# Designing a minibinder for response regulator Rcp1

Target, bacterial response regulator Rcp1: MSTGMIPHAPHILLVEDNPADMRLTLEALKEGNVRCNLHWVKDGVEALDYLYRRNGFEHSVRPDLILLDLNLPRLDGREVLADIKAHLQLRRIPTVILSTSKEEEDILRCYDLHANCYITKDPLNFESFLEVIRAIDRFWLSLVTLPRRAGEQ

Starting binder: GEEEMAYFQELIEIVIEYLRSAAEEVKEIKENSDDPEEFRSALNKLNLMYSIAQAAIMDQADDLSEEDQEEIYDDFLEQYREVLENI

Predicted starting complex, target first:
Amino acid sequence: MSTGMIPHAPHILLVEDNPADMRLTLEALKEGNVRCNLHWVKDGVEALDYLYRRNGFEHSVRPDLILLDLNLPRLDGREVLADIKAHLQLRRIPTVILSTSKEEEDILRCYDLHANCYITKDPLNFESFLEVIRAIDRFWLSLVTLPRRAGEQ
Amino acid sequence: GEEEMAYFQELIEIVIEYLRSAAEEVKEIKENSDDPEEFRSALNKLNLMYSIAQAAIMDQADDLSEEDQEEIYDDFLEQYREVLENI
Repeated sequence: MSTGMIPHAPHILLVEDNPADMRLTLEALKEGNVRCNLHWVKDGVEALDYLYRRNGFEHSVRPDLILLDLNLPRLDGREVLADIKAHLQLRRIPTVILSTSKEEEDILRCYDLHANCYITKDPLNFESFLEVIRAIDRFWLSLVTLPRRAGEQ
Repeated sequence: GEEEMAYFQELIEIVIEYLRSAAEEVKEIKENSDDPEEFRSALNKLNLMYSIAQAAIMDQADDLSEEDQEEIYDDFLEQYREVLENI
């Protein structure tokens, strides 16, 4: 888990089985000059292995942000999300859910007890995605003024 | 303990004030925009701000018991839900 007050490039875990969508994400980050360390996994099993640091991911870096596609092979993205949010240490990782439609987003939001961020995937409009990623940097700068416990006693 | 929990209650209040201010902008978009996508985008950005703040708060709570960590997480989430209800 990254500390939000240390200025470094965020580690982003992208869970996406579609290589075209992965490339679009990379291009959006490049066009926006967004500094980040992106790690891509292609299915829900790899996502959980990465997060639990197992099965070849024993040295993974805990992400500062998870981009999670719900439509995944092997383990459904909804199952991945449920696993993450049931885990005390993982549920605190900001998770942006990549939905397939506005209707799906609306349904998911109705049952969402954790106030997750949702983006409908739209290959013709990367600006919405860039705005989310850029907001991460701006908001972290706003949080730098928050009080700290007395020297982490 | 009670001192640590009082600290986190105060920290949550500070962060909630930031989120309330951002929520006022979302409320203006809801009331004044003809484009429902503008509201959806603004609401999603607000939820992301909440999620990042949640991570930062919980970073400070790493040394507390699981029970206290759960209480902090749930308290902040419930207060944020109240912010959302006022939009």

All structures and binding outcomes here are computed predictions, with no measured affinities behind them.

## 1. p.Asp63Glu + p.Glu70Pro + p.Arg81Glu

The starting binder is the first baseline. Its loop residue Asp63 forms a salt bridge with target Arg149, while in helix 3, Glu70 rests on target Leu88 and Arg81 hydrogen-bonds to the backbone of target Leu113.

The mutant scores far below the baseline and has no reliable bound position. Proline probably disrupts helix 3, and glutamate cannot replace arginine as a hydrogen-bond donor.

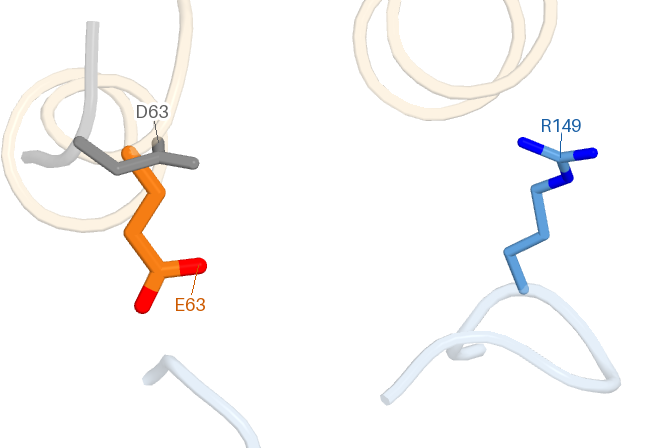
The p.Asp63Glu swap near target Arg149, with the old side chain gray, the new one orange and the target blue. Here and below, any dashes link polar atoms that lie close in one sampled model; the text counts only contacts that most of the models share.

## 2. p.Leu64Tyr + p.Tyr73Leu

Binder Leu64, in the loop, only grazes target Arg149. Tyr73, in helix 3, lies against target Arg91 and hydrogen-bonds to target His114.

Predicted binding is much weaker. Tyr64 remains peripheral, Leu73 merely brushes target Arg92, and helix 1 loses several contacts. Leucine lacks tyrosine's reach and hydroxyl, making position 73 the likelier cause.

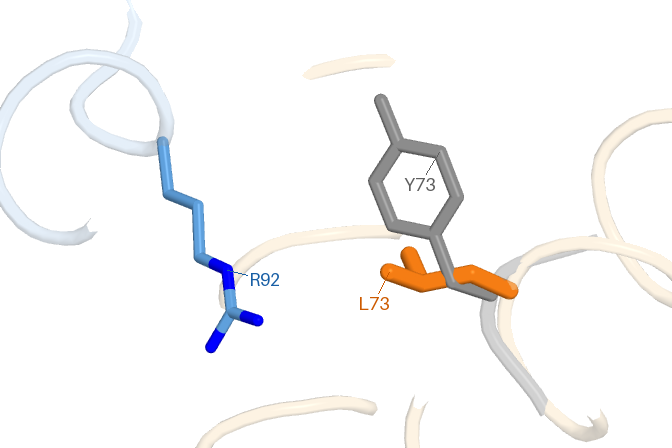
The p.Tyr73Leu swap near target Arg92, with the old binder overlaid on the new pose.

## 3. p.Leu48Arg + p.Gln69Tyr

Binder Leu48, in helix 2, sits among target Cys117, Val132, Ala135 and Ile136. Gln69, in helix 3, hydrogen-bonds to target Gln89.

This pair scores far below the baseline, with no dependable placement. A larger, polar side chain at 48 probably fits that hydrophobic patch poorly.

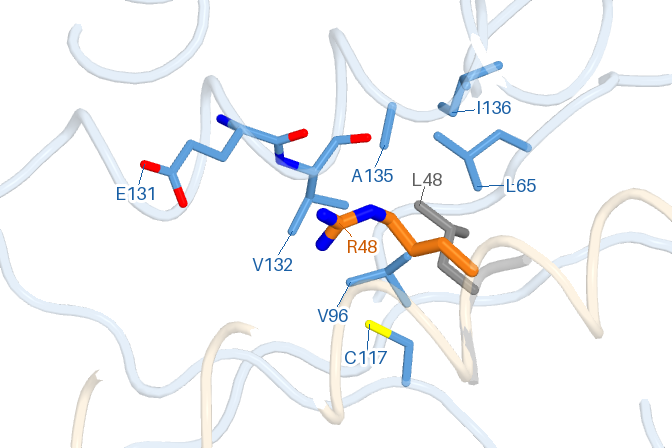
The p.Leu48Arg swap, overlaid on the earlier pose, near target Cys117, Val132, Ala135 and Ile136.

## 4. p.Leu48Tyr + p.Ser51Pro + p.Glu66Lys

Binder Leu48 fills the hydrophobic patch, nearby Ser51 touches target Pro94, and Glu66 in helix 3 meets target Leu88.

Again predicted binding is much weaker and the placement uncertain. Tyrosine may crowd the patch, but a proline within helix 2 could be just as damaging.

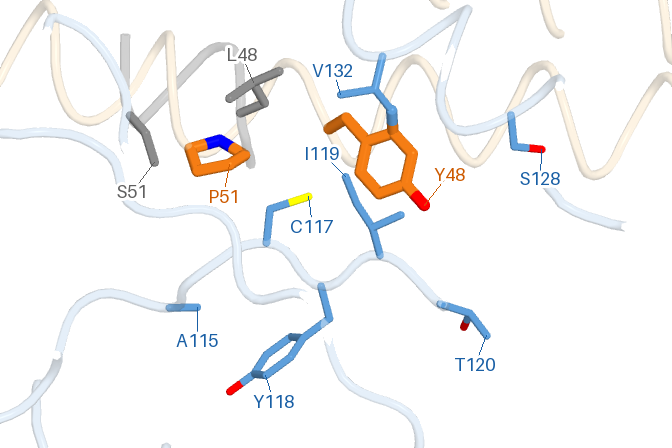
The p.Leu48Tyr and p.Ser51Pro swaps near target Ala115, Cys117 and Val132.

## 5. p.Glu37Asp + p.Glu70Ala

Binder Glu37, in helix 2, pairs with target Lys102. Glu70 leans on target Leu88.

The mutant scores above the baseline and replaces it, so both swaps carry forward. Asp37 keeps the salt bridge, while Ala70 only skims target Leu88 and Arg91. Alanine may stabilize helix 3, unlike proline, but the contacts do not explain the gain.

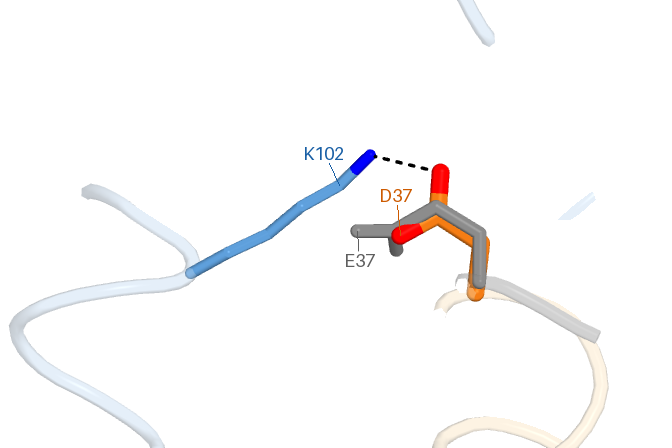
The p.Glu37Asp swap beside target Lys102.

## 6. p.Phe8Thr + p.Arg81Met

Binder Phe8, in helix 1, lies against target Arg149. Arg81 touches target Leu113 and bonds to its backbone.

Predicted binding becomes much weaker. Neither new residue holds a contact, and binder Tyr7, Leu11 and Tyr50 each lose one. Threonine has no ring to lay against arginine, and methionine, like glutamate, lacks a donor; either loss could matter.

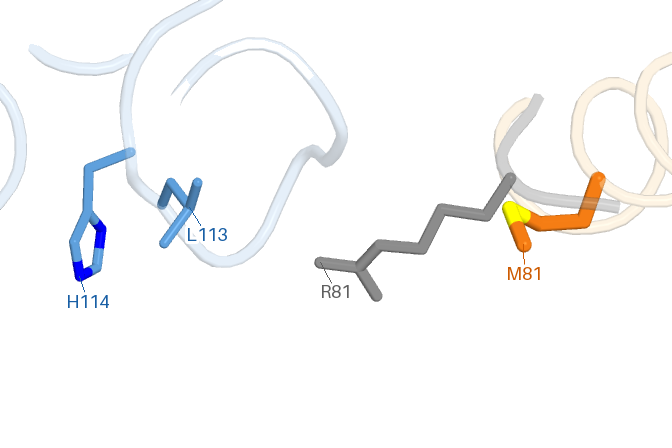
The p.Arg81Met swap near target Leu113 and His114.

## 7. p.Asp62Glu + p.Tyr73Asp

Binder Asp62, in the loop, forms a salt bridge with target Arg92. Tyr73 hydrogen-bonds to target His114 and the Arg91 backbone.

The result scores far below the baseline. Both positions disengage, and binder Arg40 loses packing on target Lys102 and Glu105. Aspartate, like leucine, seems too short to replace Tyr73, and keeping the charge at 62 does not preserve its bridge here.

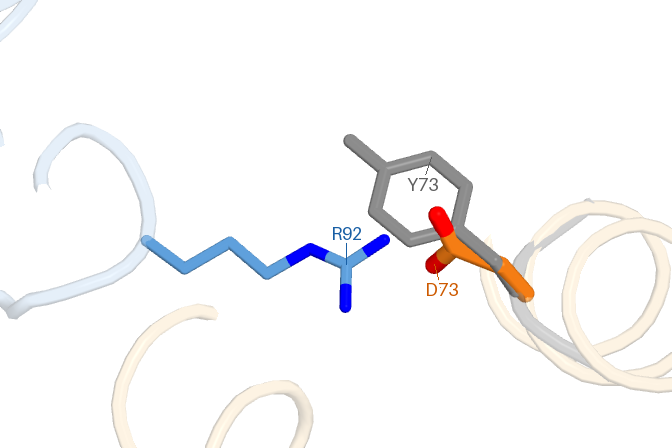
The p.Tyr73Asp swap near target Arg92, with the old binder overlaid on the new pose.

## 8. p.Gln69Gly + p.Asp74Asn

In binder helix 3, Gln69 touches target Leu88 and bonds to target Gln89, while Asp74 pairs with target Arg91.

Much weaker binding is predicted. Neither replacement keeps a steady contact, and helix 2 loses some packing. Removing Gln69's amide and Asp74's charge plausibly loosens helix 3 from this target loop.

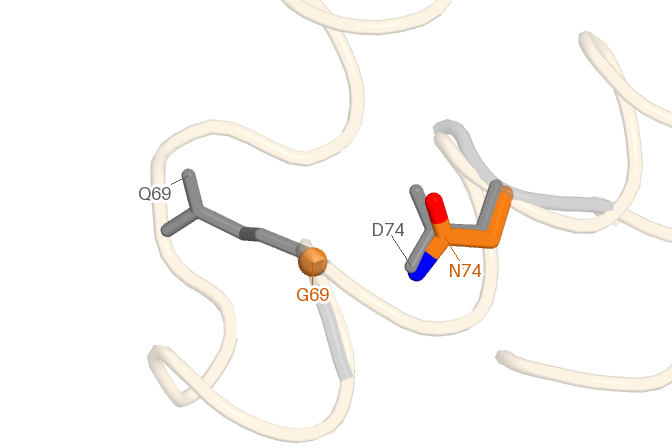
The p.Gln69Gly and p.Asp74Asn swaps, with the old binder overlaid on the new pose and no target residue close enough to draw.

## 9. p.Gln60Met + p.Leu64Val + p.Leu77Met

Binder Gln60, ending helix 2, hydrogen-bonds to target Arg149 and the Pro147 backbone. Leu64 grazes target Arg149, and Leu77 in helix 3 rests on target His114.

This mutant scores far below the baseline. Met77 keeps its contact, but Met60 and Val64 have no lasting ones. The loss of glutamine's amide, which helps pin the target's tail, is a likely contributor.

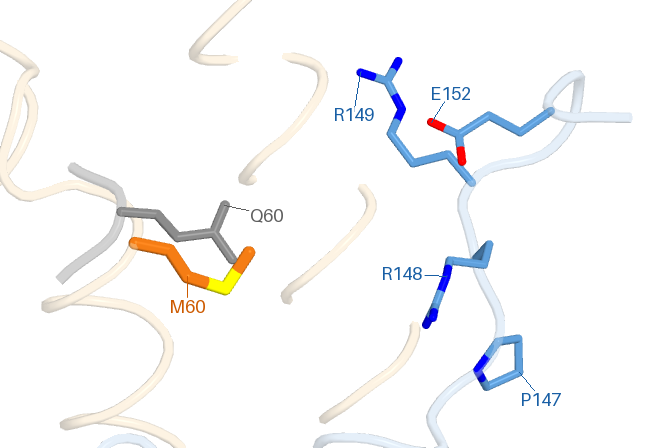
The p.Gln60Met swap near target Pro147, Arg148 and Arg149.

## 10. p.Tyr7Met + p.Asn44Glu

Binder Tyr7, in helix 1, packs and hydrogen-bonds along target residues 147–149. Asn44, in helix 2, bonds to target Glu105, Arg109 and the Tyr118 backbone.

Predicted binding is far weaker, and no convincing complex emerges. A longer side chain may not fit Asn44's network, and position 7 also loses its ring.

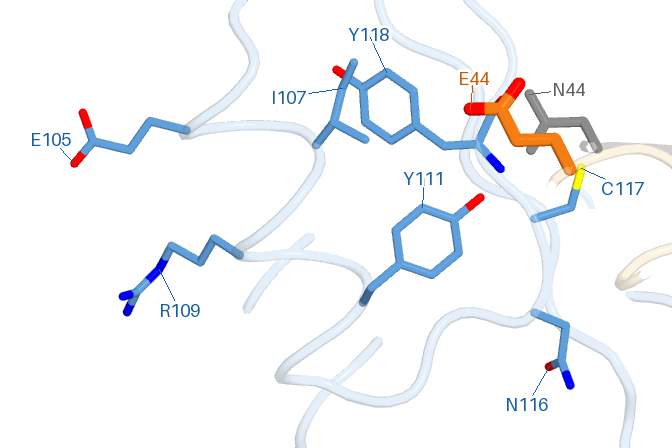
The p.Asn44Glu swap near target Glu105, Arg109 and Tyr118.

## 11. p.Glu4Asp + p.Arg40Lys + p.Ser41Glu

Binder Glu4, in helix 1, skims target Arg149. In helix 2, Arg40 touches target Lys102 and forms salt bridges with target Glu105 and Asp106, while Ser41 grazes target Glu131.

The mutant scores below the baseline. Asp4 gains a bridge to target Arg149 and Glu41 a bond to target Ser128, but Lys40 retains only the Asp106 bridge. Arginine's broader head may serve the two acids better.

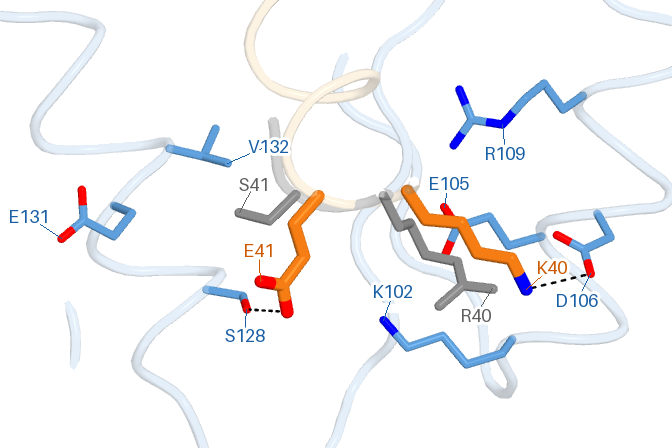
The p.Arg40Lys and p.Ser41Glu swaps near target Glu105, Asp106, Ser128 and Glu131.

## 12. p.Tyr7Phe + p.Ser51Gln + p.Ala53Tyr

Binder Tyr7 bonds to the backbone of the target's tail. In helix 2, Ser51 touches target Pro94 and Ala53 hardly reaches target Leu143.

Predicted binding is stronger, and all three swaps enter the baseline. Phe7 gives up its hydrogen bonds but packs along target residues 147–149. Gln51 adds bonds to the backbone of target His114 and Ala115. Tyr53 covers target Leu143 and Leu146 and bonds to target Ser142. The longer side chains probably fill unused space, though no single swap can be credited.

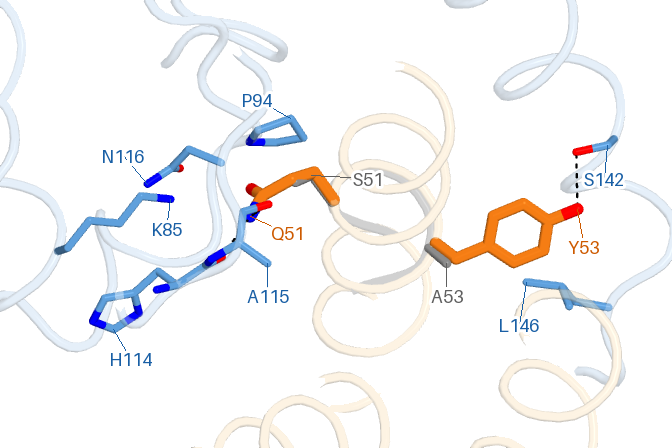
The p.Ser51Gln and p.Ala53Tyr swaps near target Pro94, His114, Ala115, Ser142 and Leu146.

## 13. p.Tyr53Phe + p.Leu64Trp

Binder Tyr53 bonds to target Ser142 and covers two target leucines. Leu64 remains marginal beside target Arg149.

The mutant scores about level with the baseline, which stays. Phe53 packs on the same three residues, suggesting the hydroxyl is dispensable. Trp64 hardly engages, and its tolerance points to the accompanying swaps in mutants 2 and 9.

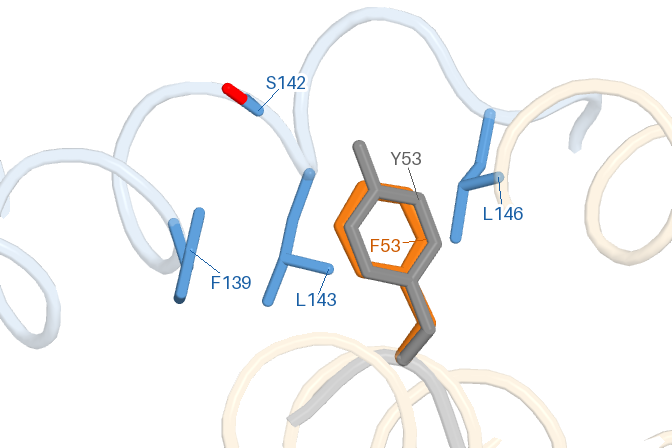
The p.Tyr53Phe swap near target Ser142, Leu143 and Leu146.

## 14. p.Phe8Met + p.Asn44Gln + p.Tyr73His

Binder Phe8 meets target Arg149, Asn44 links target Glu105, Arg109 and Tyr118, and Tyr73 spans target Arg91, Arg92 and His114.

Together the swaps make predicted binding far weaker. The binder shifts, and all three positions lose steady contact. Glutamine shares glutamate's extra length at 44, and histidine is again shorter than tyrosine, so poor geometry is plausible at either site.

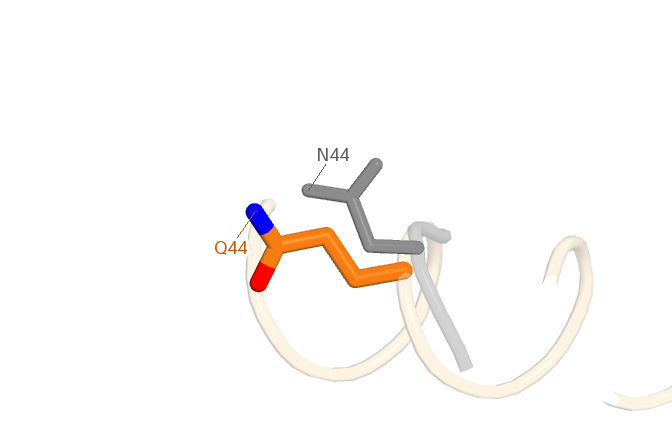
The p.Asn44Gln swap, with the old binder overlaid on the new pose and no target residue near enough to show.

## 15. p.Gln51Val + p.Ala55Asp

Binder Gln51 and Ala55, both in helix 2, touch target Pro94. Gln51 also bonds to the backbone of target His114 and Ala115.

This pair scores below the baseline. Asp55 gains a salt bridge with target Arg92, but binder Gln54 loses its hold there, and Val51 keeps only the Pro94 contact. The new bridge apparently does not make up for the lost hydrogen bonds.

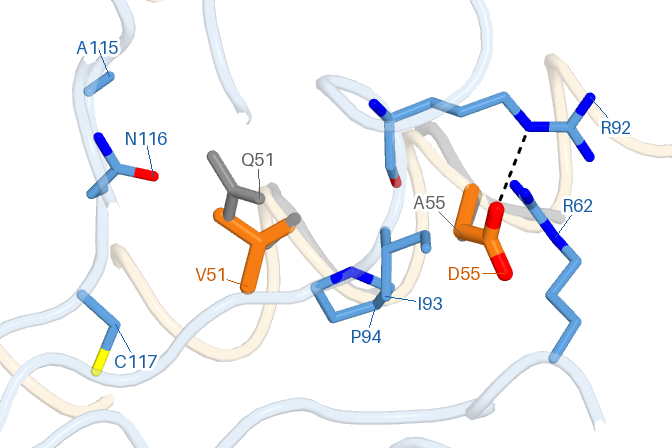
The p.Gln51Val and p.Ala55Asp swaps near target Arg92, Pro94 and Ala115.

## 16. p.Phe8Tyr + p.Leu77Ile + p.Leu84Ile

Binder Phe8 lies on target Arg149. In helix 3, Leu77 meets target His114 and Leu84 grazes target Ala115.

Despite the conservative chemistry, predicted binding is much weaker. Tyr8 and Ile77 keep their partners, Ile84 loses its slight contact, and binder Phe7 and Ile14 no longer pack on target Pro147. These changes do not readily explain so large a drop.

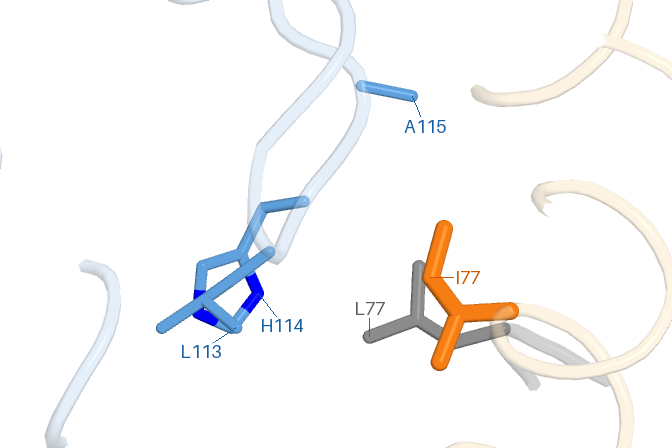
The p.Leu77Ile swap near target Leu113, His114 and Ala115.

## What the target wants

The best design is mutant 12, which carries p.Tyr7Phe + p.Glu37Asp + p.Ser51Gln + p.Ala53Tyr + p.Glu70Ala. It scores far above the starting binder, with a confidently modelled interface.

Final binder: GEEEMAFFQELIEIVIEYLRSAAEEVKEIKENSDDPDEFRSALNKLNLMYQIYQAAIMDQADDLSEEDQAEIYDDFLEQYREVLENI

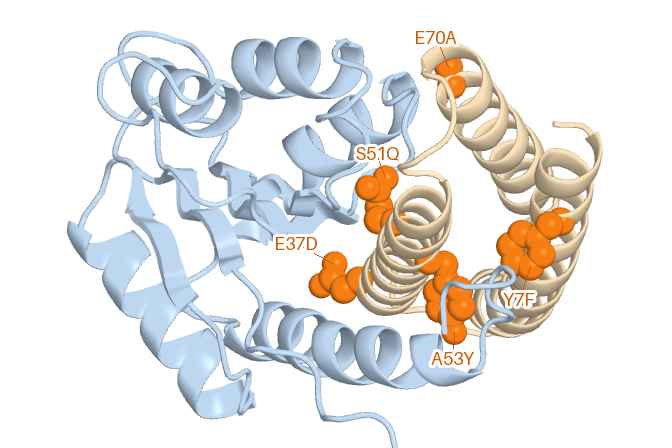
The final complex, with the target pale blue, the binder pale orange and side chains changed from the start as orange spheres.

Every mutant combines swaps, so preferences at single positions are inferences. The predictions favor a hydrophobic center on binder helix 2: Leu48, Met49 and Ile52 against the target surface from Ala135 to Leu143, extended by an aromatic ring at 53. Around it they favor polar side chains of the right length: Asn44 at target Glu105, Arg109 and Tyr118, Gln51 at the backbone of target His114 and Ala115, and Gln60 at the target's tail.

At the edges, the predictions favor binder Phe7 and Phe8 along that tail, Gln69 at target Gln89, Tyr73 between target Arg91 and His114, and Arg81 at the target Leu113 backbone. Binder acids at 37, 62, 63 and 74 meet target Lys102, Arg92, Arg149 and Arg91 respectively, while binder Arg40 pairs with target Asp106.

They disfavor helix prolines, large polar residues at 48, longer side chains at 44, shorter ones at 73, and trading established hydrogen bonds for a new salt bridge.